# Tuning a helical minibinder against ATP phosphoribosyltransferase

The binder covers a patch of ATP phosphoribosyltransferase, the first enzyme of histidine biosynthesis, made up of two loops and an acid-rich helix. The loops mix small hydrophobic side chains with charged ones.

Target sequence: MTHSSHGLLDPLDPIRLALPSKGELADGAVDLLKSAGFKVKRTSPRQYEAQIAGRPRFHVVFMRPTDIVTQVHEGRCHLGVTGGDLHAERAAQADQARIVLPDLGYGGCRLVVAVPESWVDVAHMIDLAELAHDFKTRGRAFRVSTKSPRLVRDHFHHWGIFSFQIVESDGALELHPSLGIADIIVDLTSSGTTLKDNRLKEIAEGTVLESSAVLIGHTPSLRTLLAEGDDGPLAHLLDAIEGAREAETCHHLEVVGGRPMVYGDADAEKVAAYLAARGASQIYRGEVRDEEGRIGWRVTARIAAGQVVACQRALFDLGASRIVALPTHFVFDRERPRAFDRLRAELLGSDAKPAPTATLPTAVPAPEPPAASPTGSA

Starting binder: MIEARYRRNRERMRDVYLELETNAEDEEALEYLHRLKEAQKRYLENPELKEEFRRAVLEVIEEFAERFLS

Folding the sequences together gives this model.
């Protein structure tokens, strides 16, 4: 069991990227890649392999989210999109994989302790701990149904609960207390509606983990790729996803002053100050000329998409004559740390590759515009 | 003292709650359910209210049992 015997992916082979095969995690993964300029060519749910258009350095494989965790941890895939909870459950044992991008912006849920509503005296984890102790003193098994036994053990031990039995399951856990299979469950929820519909409730401090879709990577294979292979495609992928994620919630706002015969910076300063107070960033002021050569002002900013309509009347009151808001496709900031650079530093330390030579990576084609935007990701 | 009474009545709490839920269209049962849920909400938001919460739960259980079983 040496490093050389772990079945590392060859650094000259295509980067193997595992994506979820079905469901919300799958749809979100393809949509995110598309927004980042990575069009996955898949024509059928039964197609388990795919190409990314114009990007031969990537080979896509489709599998269930739990299989993605296994295959990345075992070095069969460089990268995979899966649930953060699934990675965390596996990572507690012999961690060969790491989170490369911690939040892909979709698939949000929480892994929560849920108890029967009839347990009126259980509202905090400490109340549950007292109840579990009572089960022990009566010689009764305290049974916990979950798909995440390691995360549950760690959370319960933190709260002083050491006497319980895990009932591992991959079925519908919400029925288990009413069916007598378990006393409580620890399960994923987003809104809590399914828990309430099955007469279950959350308790305080019972959130074991907040989860969303993540990009994970096999640490030894990534290290070899970074040290010995062509890491340009990996850098591009990570930068593109991050730039698209940053752009997702922001608009580029342009505010132009009308046609007063005499301008000072006073209106532009008031507009800039107003936008800063509304949480806008990257605020720049400039000069413009109208059709008649008159000097006007322009303020540009990055603003949350939800703020645009709320601001427009005030901006006109402050002297704006025209306001344009553009959804952005990518946003990059020099001062924002990049996941690729962090990954490289963590895996290679300070031994970064030499500066690129005359064989710099070939320019990547401009990202394709998103396909005609259906409402939602369908 | 509250702790000891609480432990003795813990087993009854599930049965009392389920009975209240079964009779949720009855005005008195709804009033008991409201008291329990309000006490639970306050305790959930303020963990320092544990003793007050346990007292409120015991009161509902004992009052309901006295009315229903007598």
């Amino acid at each position: 069991m040496t490093h050389s015997s772990h079945g590392l992916l060859d650094p000259l082979d295509p980067i193997r990227l595992a994506l979820p095969s079905k469901g919300e995690l799958a749809d979100g993964a393809v949509d995110l890649l598309k927004s980042a300029g990575f069009k996955v060519k898949r024509t059928s749910p039964r197609q388990y392999e795919a190409q990314i258009a114009g990007r031969p350095r990537f080979h896509v494989v489709f599998m269930r989210p739990t299989d993605i965790v296994t295959q990345v941890h075992e070095g069969r895939c460089h990268l995979g999109v899966t649930g953060g909870d699934l990675h965390a459950e596996r990572a507690a044992q012999a961690d060969q994989a790491r989170i490369v991008l911690p939040d892909l912006g979709y698939g949000g849920c929480r892994l929560v302790v849920a108890v029967p509503e009839s347990w009126v005296d259980v509202a905090h984890m400490i109340d549950l701990a007292e109840l579990a102790h009572d089960f022990k003193t009566r010689g009764r098994a305290f049974r916990v149904s979950t798909k995440s036994p390691r995360l549950v053990r760690d959370h319960f031990h933190h709260w002083g609960i050491f006497s319980f039995q895990i009932v591992e399951s991959d079925g519908a856990l919400e029925l288990h207390p009413s069916l007598g299979i378990a006393d409580i469950i620890v399960d994923l929820t987003s809104s809590g509606t399914t828990l309430k519909d099955n007469r279950l409730k959350e308790i305080a401090e019972g959130t074991v983990l907040e989860s969303s879709a993540v990009l994970i990577g096999h640490t030894p294979s990534l290290r070899t790729l970074l040290a010995e292979g062509d890491d340009g495609p990996l850098a591009h992928l990570l930068d593109a996803i991050e730039g698209a994620r940053e752009a997702e919630t922001c608009h580029h706002l342009e505010v132009v002053g009308g046609r007063p015969m005499v301008y000072g910076d006073a209106d532009a300063e008031k507009v800039a100050a107003y936008l800063a107070a509304r949480g806008a960033s990257q605020i720049y002021r400039g000069e413009v000329r109208d059709e008649e050569g008159r000097i006007g002002w322009r303020v540009t900013a990055r603003i949350a998409a939800g703020q645009v309509v709320a601001c427009q009347r005030a901006l006109f009151d402050l002297g704006a004559s025209r306001i344009v808001a553009l959804p952005t496709h990518f946003v990059f900031d020099r001062e924002r740390p990049r996941a690729f650079d962090r990954l490289r530093a963590e895996l290679l330390g300070s031994d970064a590759k030499p500066a690129p030579t005359a064989t710099l990576p070939t320019a990547v084609p401009a990202p394709e515009p998103p396909a005609a935007s259906p409402t939602g990701s369908a | 003292m509250i702790e000891a009474r609480y432990r003795r009545n813990r087993e009854r709490m599930r049965d009392v709650y389920l009975e209240l839920e079964t009779n949720a269209e009855d005005e008195e049962a709804l009033e008991y359910l409201h008291r329990l849920k309000e006490a639970q909400k306050r305790y959930l938001e303020n963990p320092e209210l544990k003793e007050e919460f346990r007292r409120a739960v015991l009161e509902v259980i004992e009052e309901f049992a006295e009315r229903f079983l007598s």

The first target loop spans E117 to H124, the helix presents D127, E130, D134 and R138, and the second loop spans R199 to A204. The three-helix binder has 70 residues, so any higher number belongs to the target. All structures and binding changes here are computed, and none has been checked by measurement. Each trial modifies the working design, meaning the best so far, and only improvements carry forward.

## Trial 1: E21K, L36F, Y43H

Computed binding for E21K, L36F and Y43H is far weaker, and the variant has no reliable pose. Binder Y43 normally rests against target A123, H124 and D127, hydrogen bonding to the last two. A shorter histidine may fail to reach D127, although the charge reversal near target E117 and the bulkier residue at noncontacting position 36 could also contribute.

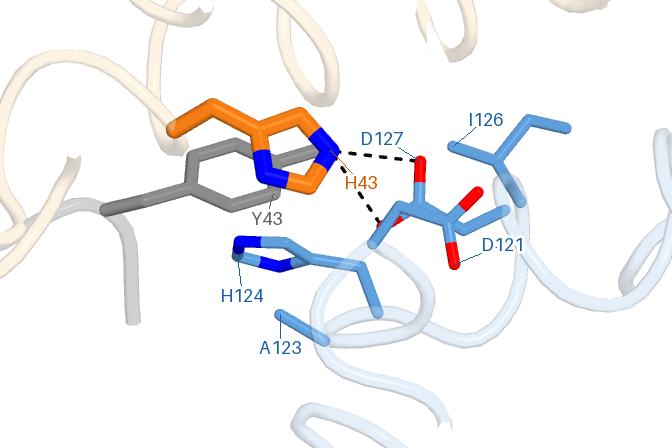
Y43H beside target A123, H124 and D127, with the old side chain gray, the new one orange and target residues blue. Here and below, any dashes link polar atoms that lie close in one sampled model; the text follows the consensus of the predictions, so the two can differ.

## Trial 2: R10L, Q40Y

Against the working design, R10L with Q40Y computes as strongly negative for binding. Leucine cannot replace the salt bridges from binder R10 to target D121 and D134, and tyrosine may be too large where Q40 hydrogen bonds to the V120 backbone. No convincing complex emerges, so both explanations are inferences.

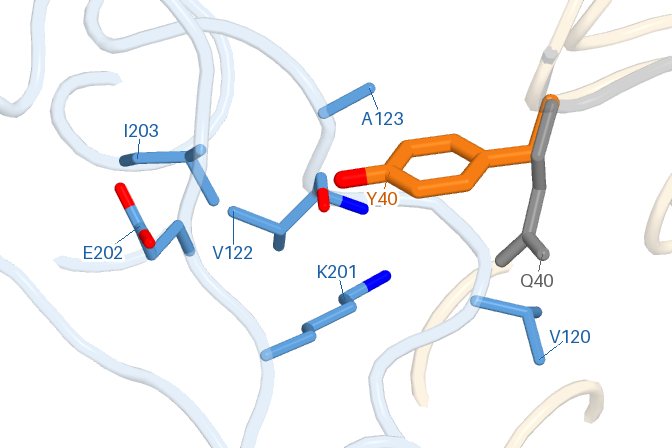
Q40Y overlaid on the earlier pose, near target V120, A123 and K201.

## Trial 3: Q40N, Y43F

Q40N with Y43F is predicted to reduce affinity sharply, leaving the binder's placement uncertain. Both look conservative, but asparagine shortens the amide's reach toward target V120, and phenylalanine lacks the hydroxyl suited to D127. Together they may remove hydrogen bonds that position the second helix.

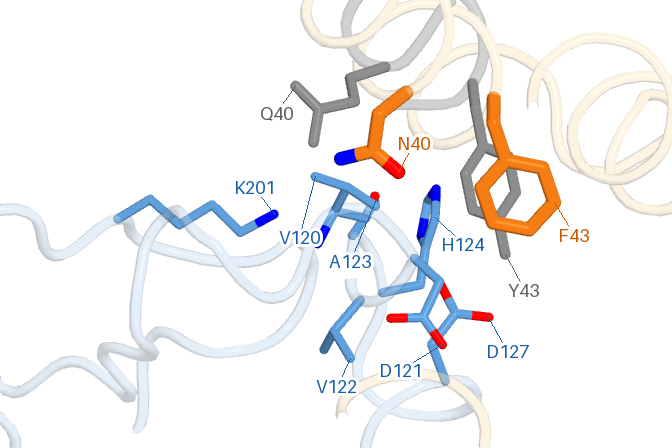
Y43F and Q40N overlaid on the earlier pose, near target V120, H124 and D127.

## Trial 4: E11M, E21D

With E11M and E21D in place, the target is predicted to be engaged about as well as before. Binder position 11 trades its salt bridge with target R138 for packing against it. Position 21, formerly close to the like-charged E117, now pairs with R199, and binder Y17 gains a hydrogen bond to E117. Gains and losses may cancel, and neither mutation is kept.

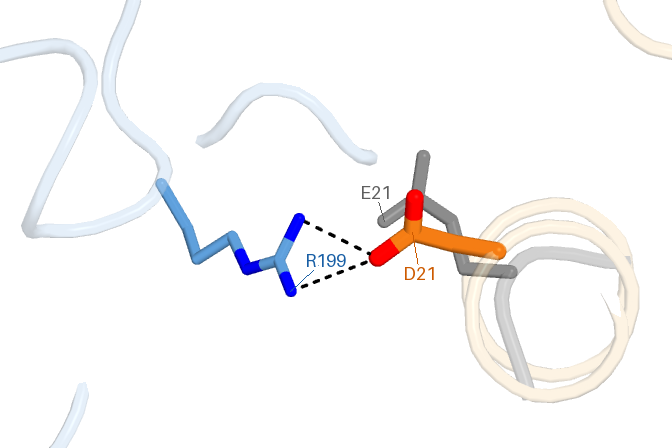
E21D beside target R199.

## Trial 5: R10M, E38Q, Q40Y

R10M, E38Q and Q40Y give much weaker computed binding, with no dependable pose. Binder E38 has no steady target contact, so suspicion falls on the other two. Methionine, like leucine, offers no charge to target D121 and D134, and tyrosine again replaces the amide that bonds to V120.

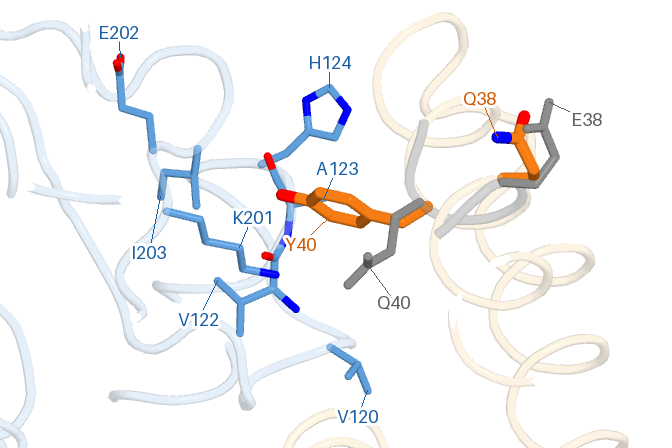
Q40Y and E38Q overlaid on the earlier pose, with target V120, A123 and K201.

## Trial 6: Y6F, R10L, I61W

Compared with the working design, Y6F, R10L and I61W are strongly unfavorable for predicted binding. Binder position 6 loses the hydroxyl that can bond to target D121, position 10 loses its charge, and a bulky tryptophan at noncontacting position 61 could disturb the fold. The pose is too uncertain to separate these effects.

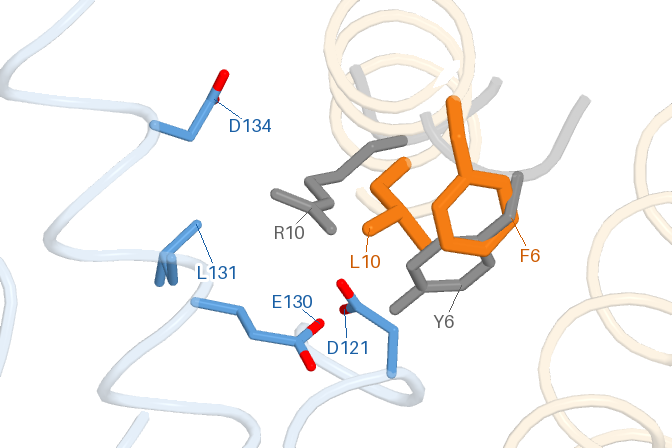
R10L and Y6F with target D121, L131 and D134.

## Trial 7: L44M, K50R

L44M with K50R is predicted to enhance affinity, and both join the working design. Binder L44 touches target A204, whereas the longer methionine also reaches I203. R50 retains the salt bridges to D127 and E130 while adding packing against I126, and binder R10 now also leans on D121. Broader contact with charge pairing intact probably helps, though neither mutation can be credited alone.

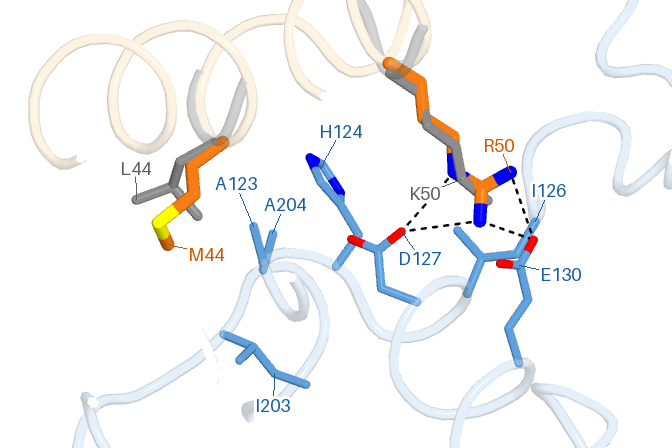
L44M and K50R near target I126, D127, E130, I203 and A204, with the old binder overlaid on the new pose.

## Trial 8: E21R, Y43K

With E21R and Y43K, modelled engagement is far worse, and no clear binding arrangement survives. Lysine might seem a good partner for target D127, but it lacks the flat ring that lies against A123 and H124. Arginine at binder position 21 could relieve repulsion from E117, yet it also replaces a salt bridge to R199 with a like charge.

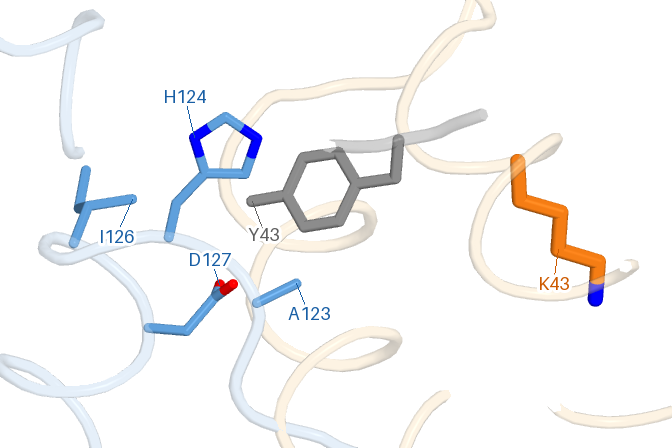
Y43K overlaid on the earlier pose, near target A123, H124 and D127.

## Trial 9: E51K

Computed binding for E51K is tighter, so it is kept. Neither residue makes a steady target contact, so direct interactions do not explain the result. Binder E3 no longer sits close to target E130, and a more positive binder may generally suit this acidic surface.

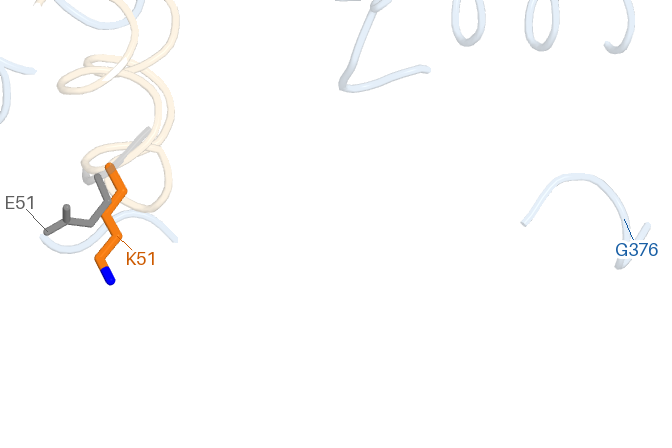
E51K shown with target G376.

## Trial 10: V57A

Set against the working design, V57A computes as negative for binding. Binder V57 only grazes target V120, and alanine has no steady contact at all. Valine may fill space at the interface or support the binder's own helix packing, and it stays.

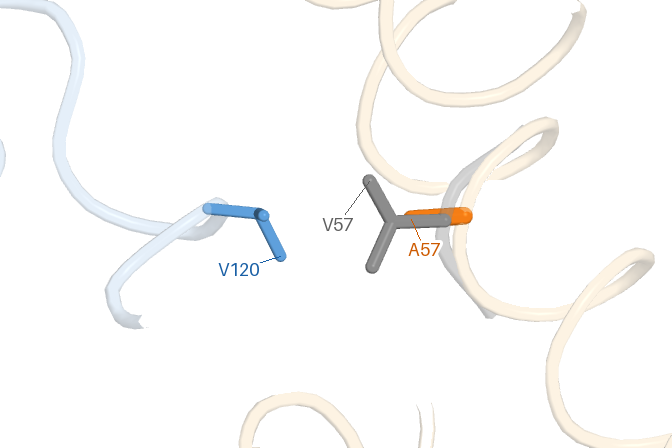
V57A beside target V120.

## Trial 11: M44K

M44K is predicted to be roughly neutral for affinity and is not adopted. Methionine here contacts target A123 and I203. Lysine lies along I203 and A204, hydrogen bonds to the E202 backbone, and bonds through its own backbone to H124. Its long aliphatic stem probably stands in for methionine, with the polar contacts offering no clear net benefit.

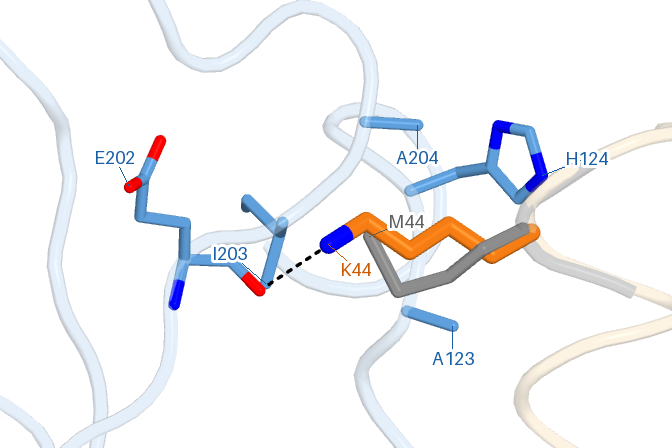
M44K among target H124, E202, I203 and A204.

## Trial 12: Y6I, E21F, I61V

With Y6I, E21F and I61V, the target is predicted to be engaged better, and all three carry forward. Binder F21 removes a negative charge near target E117 and rests against R199, a plausible partner for an aromatic ring. I6 maintains packing against D121, while position 61 stays off the interface.

Elsewhere, binder Y17 gains a hydrogen bond to E117, R14 replaces L18 against S118, and R10 shifts a salt bridge from E130 to D134 while losing its packing against D121. The benefit may be spread along the first helix.

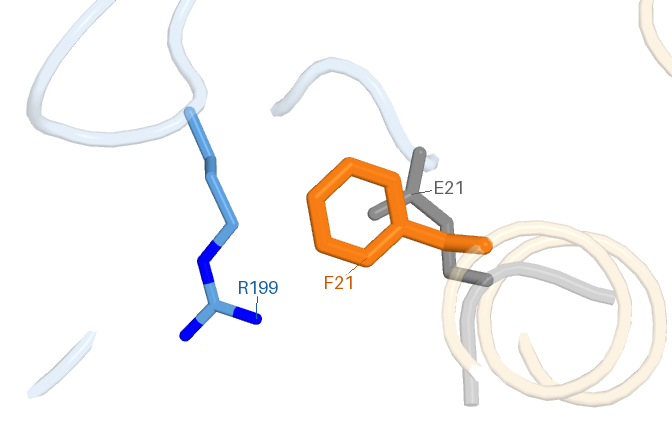
E21F beside target R199.

## Trial 13: R7F, F53Y, R54K

R7F, F53Y and R54K produce far weaker computed binding. Binder position 7 still touches target D134. Y53 leaves D121 to contact V120 and bond to its backbone, while K54 keeps the E130 salt bridge and adds bonds to D127 and the D121 backbone. Binder R14, however, loses its salt bridge to D121. That loss or the cost of burying a hydroxyl may matter, but the contacts do not readily explain so large a drop.

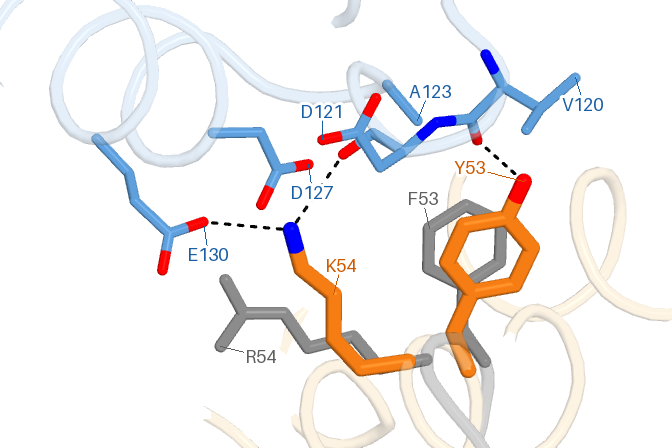
F53Y and R54K with target V120, D121, D127 and E130.

## Trial 14: Q40Y

Relative to the working design, Q40Y alone computes as strongly negative for binding. Binder Q40 now sits against target A123 and hydrogen bonds to K201, whereas the variant finds no reliable pose. The ring probably crowds the space between the two loops. This mutation could therefore account for trials 2 and 5 without any contribution from position 10.

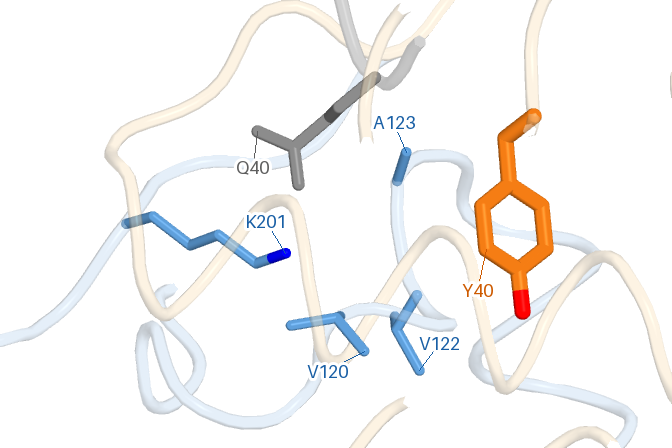
Q40Y overlaid on the earlier pose, near target V120, V122, A123 and K201.

## Trial 15: E3Q, M13Q, R50K

E3Q, M13Q and R50K are predicted to reduce affinity greatly. Binder E3 only brushes target E130, so the other two seem likelier causes. Q13 gives up methionine's packing against V120 and D121, and K50 keeps both salt bridges but loses I126. Binder I6 and R14 also lose packing, and R10 switches from D134 to E130. New F21 contacts with E117 and S118 apparently do not compensate.

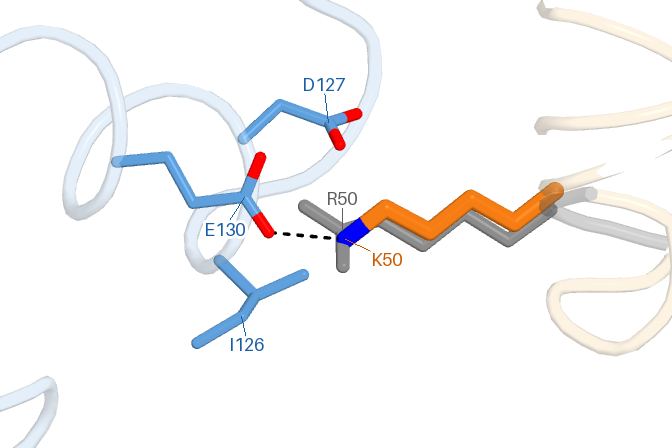
R50K beside target I126, D127 and E130.

## Trial 16: A4E, M44K, V57I

With A4E, M44K and V57I, modelled engagement is far worse and the pose is unresolved. M44K alone is about neutral in trial 11, which points toward its companions, though the background differs. Isoleucine may crowd target V120 where binder V57 fits, and E4 adds negative charge at a previously noncontacting position.

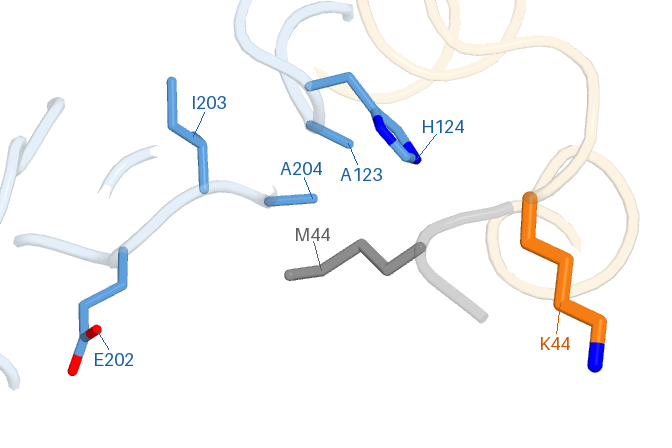
M44K overlaid on the earlier pose, near target E202, I203 and A204.

## The final design

The best design comes from trial 12 and carries Y6I, E21F, L44M, K50R, E51K and I61V. It is predicted to bind far better than the start, with a confidently modelled interface.

Final sequence: MIEARIRRNRERMRDVYLELFTNAEDEEALEYLHRLKEAQKRYMENPELRKEFRRAVLEVVEEFAERFLS

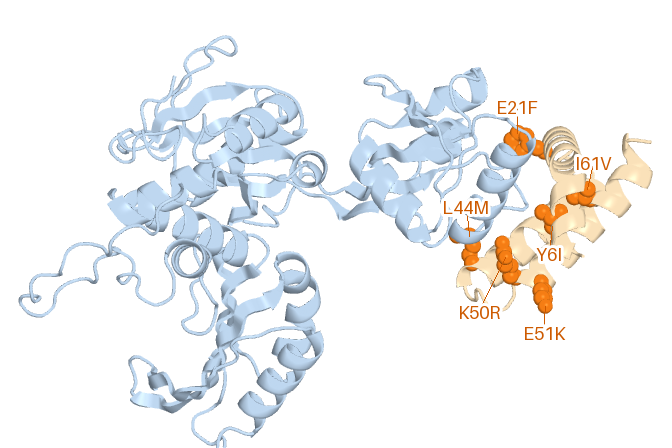
The final complex, with the target pale blue, the binder pale orange and side chains that differ from the start as orange spheres.

## What this target wants

The predictions favor positive side chains facing the target's acids: binder R10 at D121 and D134, R14 at D121, R50 at D127 and E130, and R54 at E130. They also favor hydrophobic packing around target V120 and D121, supplied by binder I6, M13, Y17, F53 and V57.

On the second helix, the preferred arrangement is glutamine at 40, tyrosine at 43 and a long, flexible side chain at 44. Phenylalanine at 21 appears to suit target R199, although the evidence at positions 10, 21 and 43 comes only from combined mutations.

The clearest things to avoid in these predictions are tyrosine at 40 and alanine at 57, each tested alone. Combinations that replace R10, M13, Y43 or F53 also fare poorly, even when the substitution looks conservative or adds a hydrogen bond.